The surface this binder covers on LptC, the periplasmic protein of the LPS export ABC transporter from Chlorobiales, is made mostly of β-strands, with hydrophobic side chains among polar and charged ones. The 67-residue minibinder lays its first helix across that surface and pairs its fourth strand with one of the target's.

Target sequence: MKKTPFALLLLVFSTTFFACSSKDSRPKIQTTYIGDNAPVQETWNAEVTFSDSGRVKAILHIKHSAQYRRRNLDEREIDGGFRVDFYNRQGEFTTVLTAERAKIHPSNDMEAFENVVITSNDSTIVRTDYMKWSHNEQKISSNKFVTITKPNEVLRGYGFESDQNMKHYRIFRASGETTIEDDTK

Starting binder: MELSKEDILYIILNAAHDKDGKARDLSDAFKIVRGELKDGESIEATYEDKVKLRISKKGNKIHIEKL

Modelled complex:
Amino acid sequence: MKKTPFALLLLVFSTTFFACSSKDSRPKIQTTYIGDNAPVQETWNAEVTFSDSGRVKAILHIKHSAQYRRRNLDEREIDGGFRVDFYNRQGEFTTVLTAERAKIHPSNDMEAFENVVITSNDSTIVRTDYMKWSHNEQKISSNKFVTITKPNEVLRGYGFESDQNMKHYRIFRASGETTIEDDTK
Amino acid sequence: MELSKEDILYIILNAAHDKDGKARDLSDAFKIVRGELKDGESIEATYEDKVKLRISKKGNKIHIEKL
């Protein structure tokens, strides 16, 4: 599976415009700061549903999104809060992601900021103020405090790094608590 | 082909941003959906050169169907 189509889609998006090769975005008098801070597009209270074979697999809710043209680069931002709900083939909730802000970079990296919470139907809760999904590195990481809570375990650290499936991860400067109980409860 | 949650997250976050343009790929398709497409109409786009998507809208709601 190649995840480069977004890089290709952004690159094709960029290639379609040829503007990605432009080198003329340096104003001397800084008159573009006002223009650079004004969004070129805004959307309020948006909903995006993704379905496969007629079955809903994810729903995104956002309060506000904006696209900016800064130094001839498109920057895409979400603020005011967003939620993504994921569902399995039976229509049952599996995972929810919430945060206050997000940024989608031309490089296909995605970042979430402020009160990032990932809750899974296995009762695992990940909390941090920052999370980055790096497409090129196939890696999920944070340089902020991270808490991972499970029914019988709490892990904390200042820094987090994981593969894209969160199967193998590291927590830096870690501490934690484990309660020893029967898992068959 | 099964899309991962990361792929789906990427697709839906891009759909949250509206941008004018002419569509031949996914990003361009979303620009058309929000700018030019009428409610009840749809457009097709390709993700990663392999996965076909049908994209439609009604008001501020976007629906993406994997074909």
């Amino acid at each position: 599976m190649k995840k480069t189509p977004f890089a290709l889609l952004l690159l094709v998006f960029s290639t379609t415009f040829f503007a990605c090769s432009s080198k003329d975005s340096r104003p001397k008098i800084q008159t573009t700061y006002i223009g650079d801070n004004a969004p070129v597009q805004e959307t309020w209270n948006a909903e995006v549903t993704f379905s496969d074979s007629g079955r809903v697999k994810a729903i995104l809710h956002i309060k506000h999104s904006a696209q900016y043209r800064r130094r001839n680069l498109d920057e895409r931002e979400i603020d005011g809060g967003f939620r993504v709900d994921f569902y399995n083939r039976q229509g049952e909730f599996t995972t929810v992601l919430t945060a206050e802000r997000a940024k989608i970079h031309p490089s296909n990296d995605m970042e979430a900021f402020e009160n990032v919470v990932i809750t899974s139907n296995d009762s695992t809760i990940v909390r941090t103020d920052y999370m980055k999904w790096s497409h090129n590195e196939q890696k999920i990481s944070s340089n902020k405090f991270v808490t991972i809570t499970k029914p019988n375990e709490v892990l904390r650290g200042y820094g987090f790094e994981s593969d894209q499936n969160m199967k193998h991860y590291r927590i830096f400067r870690a501490s934690g608590e484990t309660t020893i109980e029967d898992d068959t409860k | 082909m099964e899309l991962s949650k990361e792929d789906i997250l990427y697709i839906i976050l891009n759909a949250a941003h509206d941008k004018d343009g002419k569509a031949r790929d996914l990003s361009d398709a979303f620009k058309i959906v929000r700018g030019e497409l009428k409610d009840g109409e749809s457009i097709e786009a390709t993700y990663e050169d392999k996965v076909k998507l049908r994209i439609s809208k009604k008001g501020n709601k976007i629906h993406i169907e994997k074909l």

All structures and binding outcomes here are computed, not measured. Substituted residues always belong to the binder, and the residues they touch belong to the target. Each variant is built on the running best, initially the starting design.

The first variant pairs I8E with I62T. Helix residue I8 rests on F50 and F86, while strand residue I62 touches V48 and makes backbone hydrogen bonds to E47 and T49. Think of the pair as a large predicted downgrade to binding. No reliable pose emerges, perhaps because both substitutions put polar groups against hydrophobic ones.

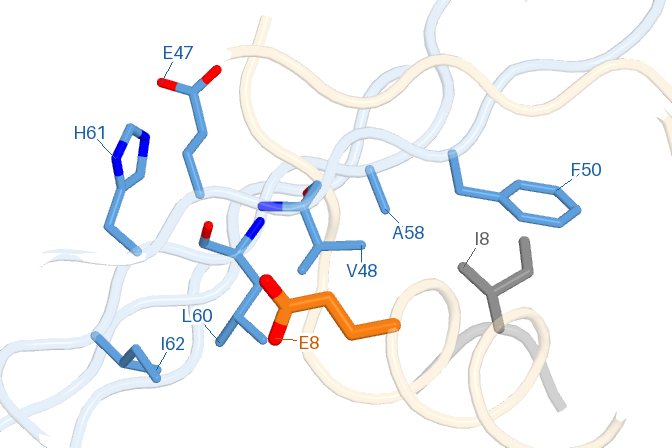
I8E overlaid on the earlier pose near target V48, F50 and L60, with the old side chain gray, the new one orange and target residues blue. In every panel, a dashed line is a polar contact in that particular model; the discussion ignores those that don't recur across predictions.

Helix residue L13 sits against L60, I104 and M110, and loop residue K19 lies near the like-charged R76. Introduce L13F and K19F and what you get is a steep decline in predicted binding. The binder has no dependable placement. Any relief from repulsion may be outweighed by a ring crowding the leucine's site.

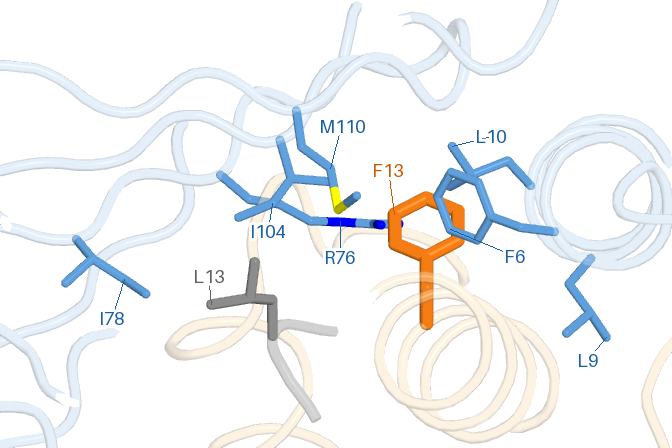
L13F overlaid on the earlier pose near target I78, I104 and M110.

Next come K5V, D28E and K31R. Only K5, on the helix, has steady contacts, with F86 and T95. Judged against the running best, the trio confers greatly diminished predicted binding. The model cannot settle on a complex. Valine may lack lysine's reach, though the other substitutions could contribute.

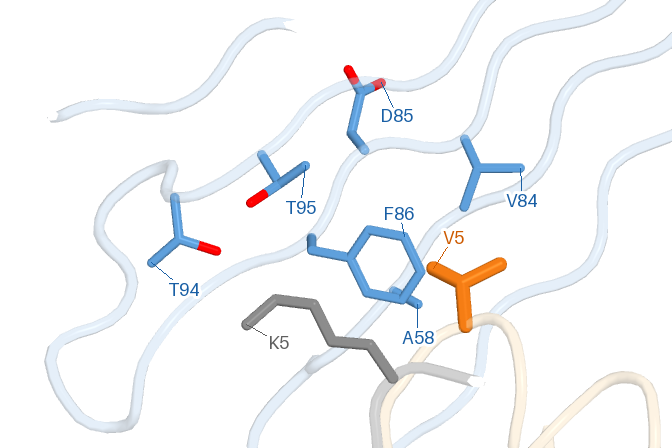
K5V overlaid on the earlier pose near target F86 and T95.

I8F and I62L revisit the residues on F50, F86 and V48, while K66A trims a strand residue that lies on F50 and forms a salt bridge with D52. Think of these as a major setback for modelled binding. No convincing pose remains. I8F and I62L stay hydrophobic, so shape may matter too, although alanine also cannot make the salt bridge.

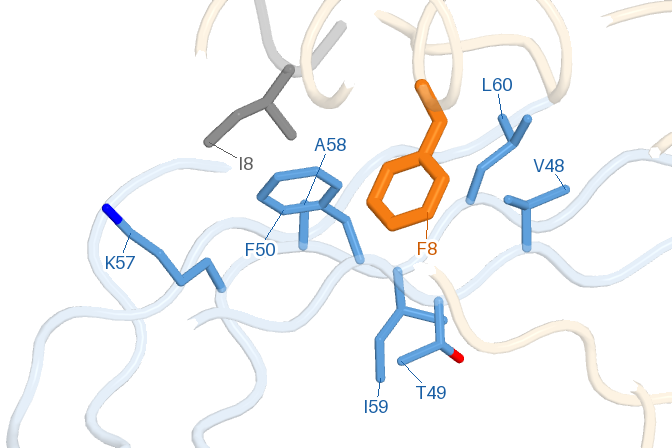
I8F overlaid on the earlier pose near target V48, F50 and L60.

Y10 hydrogen-bonds to N108 and touches M110, A15 meets V48, and H63 touches T49 and hydrogen-bonds to S51. Introduce Y10D, A15L and H63I and predicted binding falls sharply. The pose becomes uncertain. Losing the ring at position 10 is one plausible cause among several.

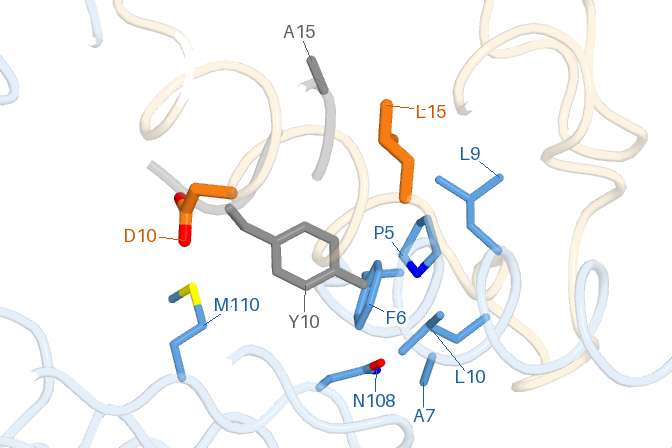
Y10D and A15L overlaid on the earlier pose near target N108 and M110.

H17L replaces a helix residue that touches S65, R76 and I78 and hydrogen-bonds to the backbone of E77. With it comes L26D, in a loop with no steady contact. Judged against the running best, the pair confers improved predicted binding, and both are carried forward. The pose shifts, and L17 gives up E77 but reaches I104, while D26 stays off the interface. Binder K19 moves away from R76, though binder R24 approaches it. Leucine plausibly suits the hydrophobic I78 and I104, but its effect is not isolated.

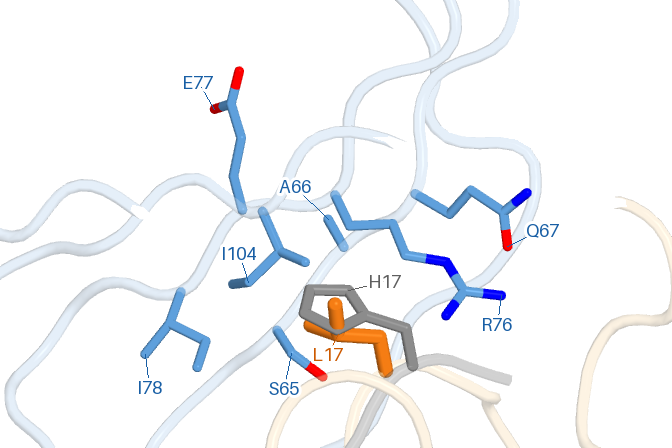
H17L among target S65, R76, I78 and I104.

In this new pose, helix residue N14 hydrogen-bonds to R76, and A16 grazes a patch including T43, V48 and S65. Think of N14Q with A16S as a predicted downgrade to binding. The binder shifts, Q14 only brushes R76 and I104, and S16 skims T43 and S65. The longer amide may be poorly placed for asparagine's hydrogen bonds.

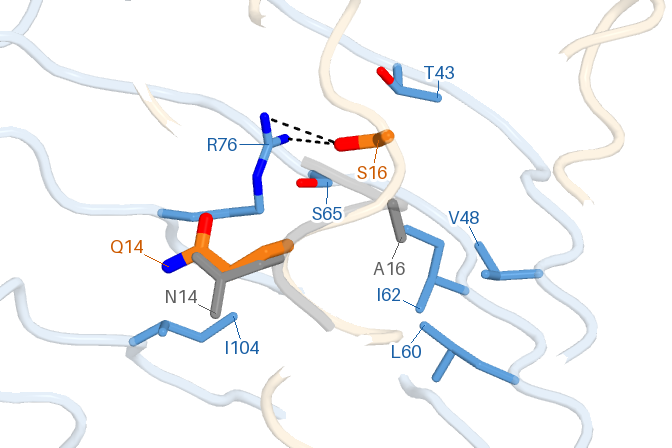
A16S and N14Q near target T43, S65 and R76.

Along the helix, E6 lies against W133, I140 and Q164, D7 has no steady partner, and Y10 now rests on I104 and M110. Introduce E6F, D7E and Y10F and what you get is an improvement in predicted binding, so all three join the running best. F6 adds L97 to its contacts, E7 reaches W133, and F10 adds N108 and W133. Nonpolar rings probably suit this hydrophobic patch better than a carboxylate or hydroxyl does, though the credit belongs to the set.

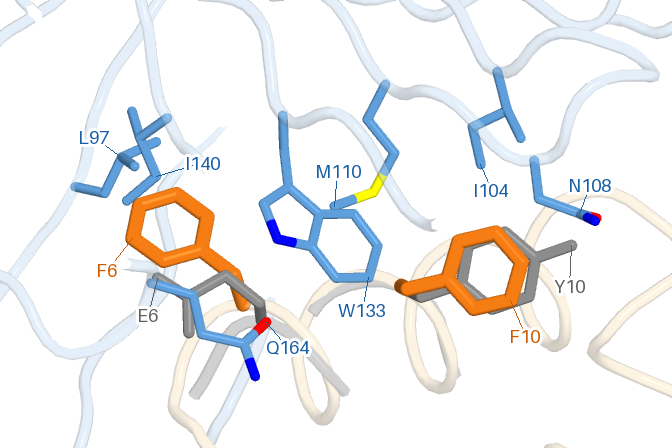
E6F and Y10F near target L97, M110, W133 and I140.

L3K, E7L and L17Y alter a glancing contact with F50, the contact with W133, and the leucine now against S65 and R76. Judged against the running best, they confer much weaker predicted binding. No trustworthy pose is found. Tyrosine may be too bulky at position 17.

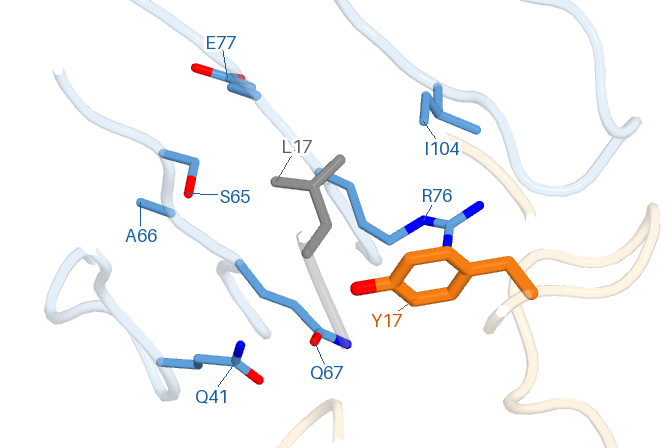
L17Y overlaid on the earlier pose near target S65, R76 and I104.

K5R, L13I and K66Q change the residues on F86 and T95, on L60, I78 and I104, and on F50 and D52, respectively. Think of them as a severe downgrade to expected binding. These modest changes leave the binder without a clear placement. One possibility is that isoleucine's branch near the backbone fits the site at position 13 poorly.

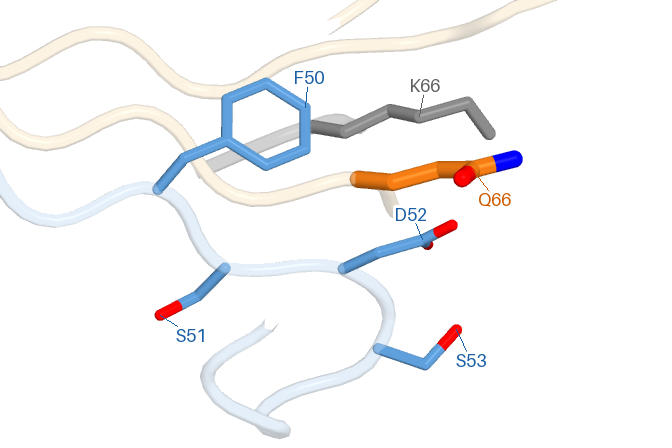
K66Q overlaid on the earlier pose near target F50 and D52.

E7 touches W133, L17 touches S65 and R76, and loop residue A29 nestles against N108 and H135, with a backbone hydrogen bond to N108. Introduce E7D, L17K and A29L and modelled binding drops a long way. In a shifted pose, D7 barely reaches Q138, K17 only grazes N108, and L29 has no steady contact. Lysine may be repelled by R76, and leucine may not fit where alanine did.

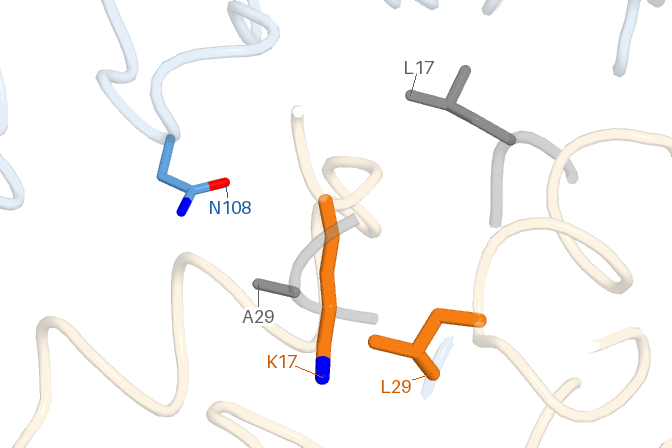
L17K and A29L near target N108, with the old binder overlaid on the new pose.

Another variant combines I12T, K19L and K66Q. I12 sits on V48, F50 and L60, K19 makes a backbone hydrogen bond to Q41, and K66 pairs with D52. Judged against the running best, it confers essentially no change in predicted binding and is not kept. T12 retains the same partners, L19 meets T43, and Q66 loses the salt bridge but keeps its packing and its backbone bond to S51. That bridge seems dispensable here, although new ones, from binder E2 and D18 to target R89 and R76, may compensate.

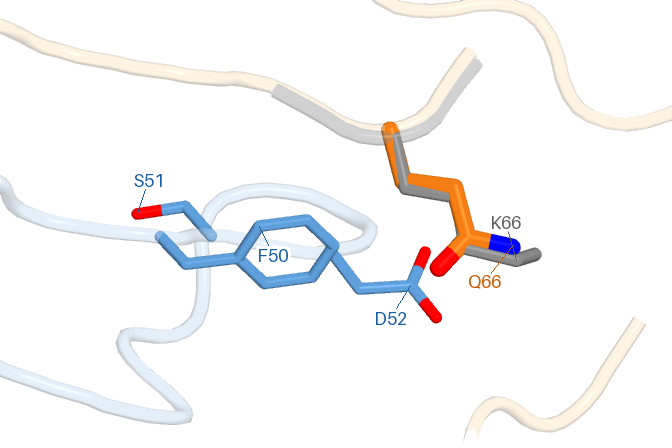
K66Q beside target F50, S51 and D52.

S4, just before the helix, hydrogen-bonds to Q164, and strand residue E65 touches S51 and bonds to the backbone of S53 and G54. Think of S4R with E65I as a heavy loss of predicted binding. No credible pose results. Isoleucine cannot make side-chain hydrogen bonds, and arginine may be too long to replace serine's.

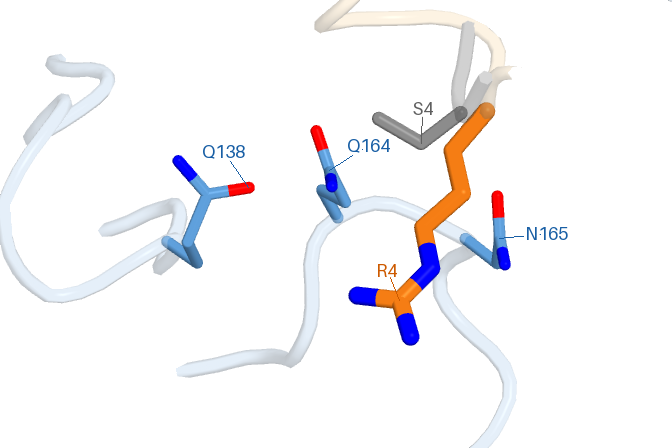
S4R near target Q138, Q164 and N165.

F6 lies among L97, W133, I140 and Q164, and I8 still rests on F50 and F86. Introduce F6R and I8L and what you get is a large decline in predicted binding. The placement is unresolved. A positive charge probably suits that hydrophobic patch poorly, and leucine may not reproduce isoleucine's fit.

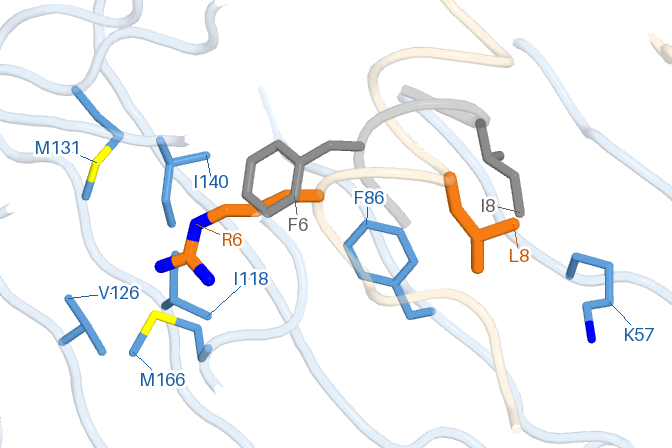
F6R and I8L overlaid on the earlier pose near target F86 and I140.

S27Q and Y47E act outside the helix, where S27 makes a backbone hydrogen bond to N108 and Y47 both touches and hydrogen-bonds to H135. Judged against the running best, they confer far poorer predicted binding. Neither new residue keeps a steady contact, and the binder shifts, losing its hydrogen bond from N14 to R76. These outlying contacts may help hold the helix in place.

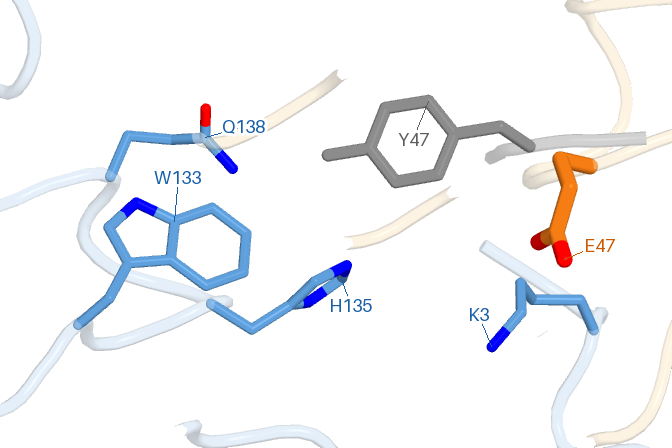
Y47E near target W133, H135 and Q138.

L17E and A29M return to the leucine beside S65 and R76 and the alanine beside N108 and H135. Think of this pair as a large predicted downgrade. E17 does form a salt bridge with R76, but the pose shifts, M29 has no steady partner, and binder R24 loses its bridge to D74. As with leucine at position 29, extra bulk may dislodge the loop.

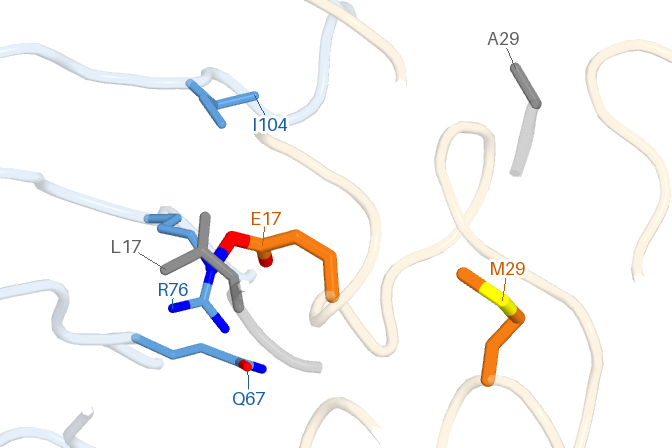
L17E and A29M near target Q67, R76 and I104, with the old binder overlaid on the new pose.

K5 rests on F86 and T95, L9 on V84 and M110, and L17 on S65 and R76. Introduce K5R, L9A and L17R and expected binding declines steeply. The model finds no firm pose. Alanine could leave a hydrophobic gap, while R17 would bring a like charge toward R76.

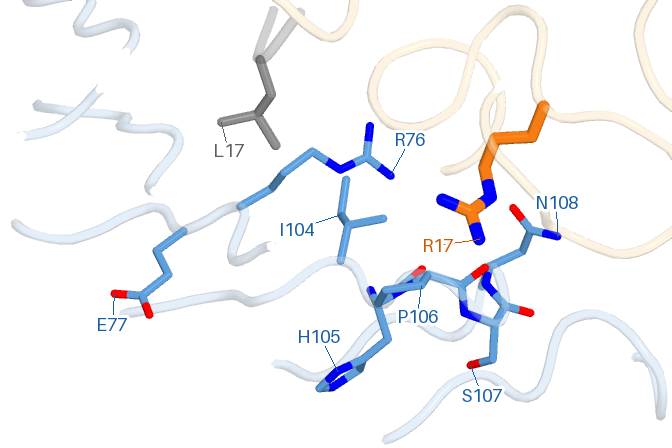
L17R overlaid on the earlier pose near target R76, E77 and I104.

The best design overall carries E6F, D7E, Y10F, H17L and L26D. Its modelled interface is confident, and its predicted binding is far better than the starting design's.

Final binder: MELSKFEILFIILNAALDKDGKARDDSDAFKIVRGELKDGESIEATYEDKVKLRISKKGNKIHIEKL

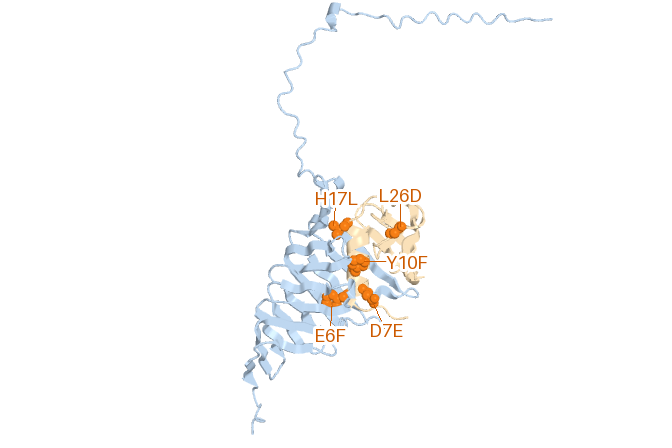
The final complex, with the target pale blue, the binder pale orange and side chains that differ from the start as orange spheres.

The predictions favor a helix with a well-fitted hydrophobic face: phenylalanines at binder positions 6 and 10 around target W133, isoleucine at 8 on F50 and F86, and leucines at 9 and 13 near M110 and L60. They also favor leucine at 17 beside R76, lysine at 5 on F86, and glutamate at 7 on W133. Around this core, the preferred design pairs its fourth strand with target E47, T49 and S51, keeps a small residue at 29, and makes hydrogen bonds through binder S4, N14, Y47 and E65. Positions 12, 19 and 66 appear more forgiving, at least when changed together.

The changes to avoid, by these predictions, are charges at 8 or 17, arginine at 6, bulk at 29, and even conservative swaps at 5, 8 or 13. Every variant changed several residues at once, so each single-position preference remains an inference.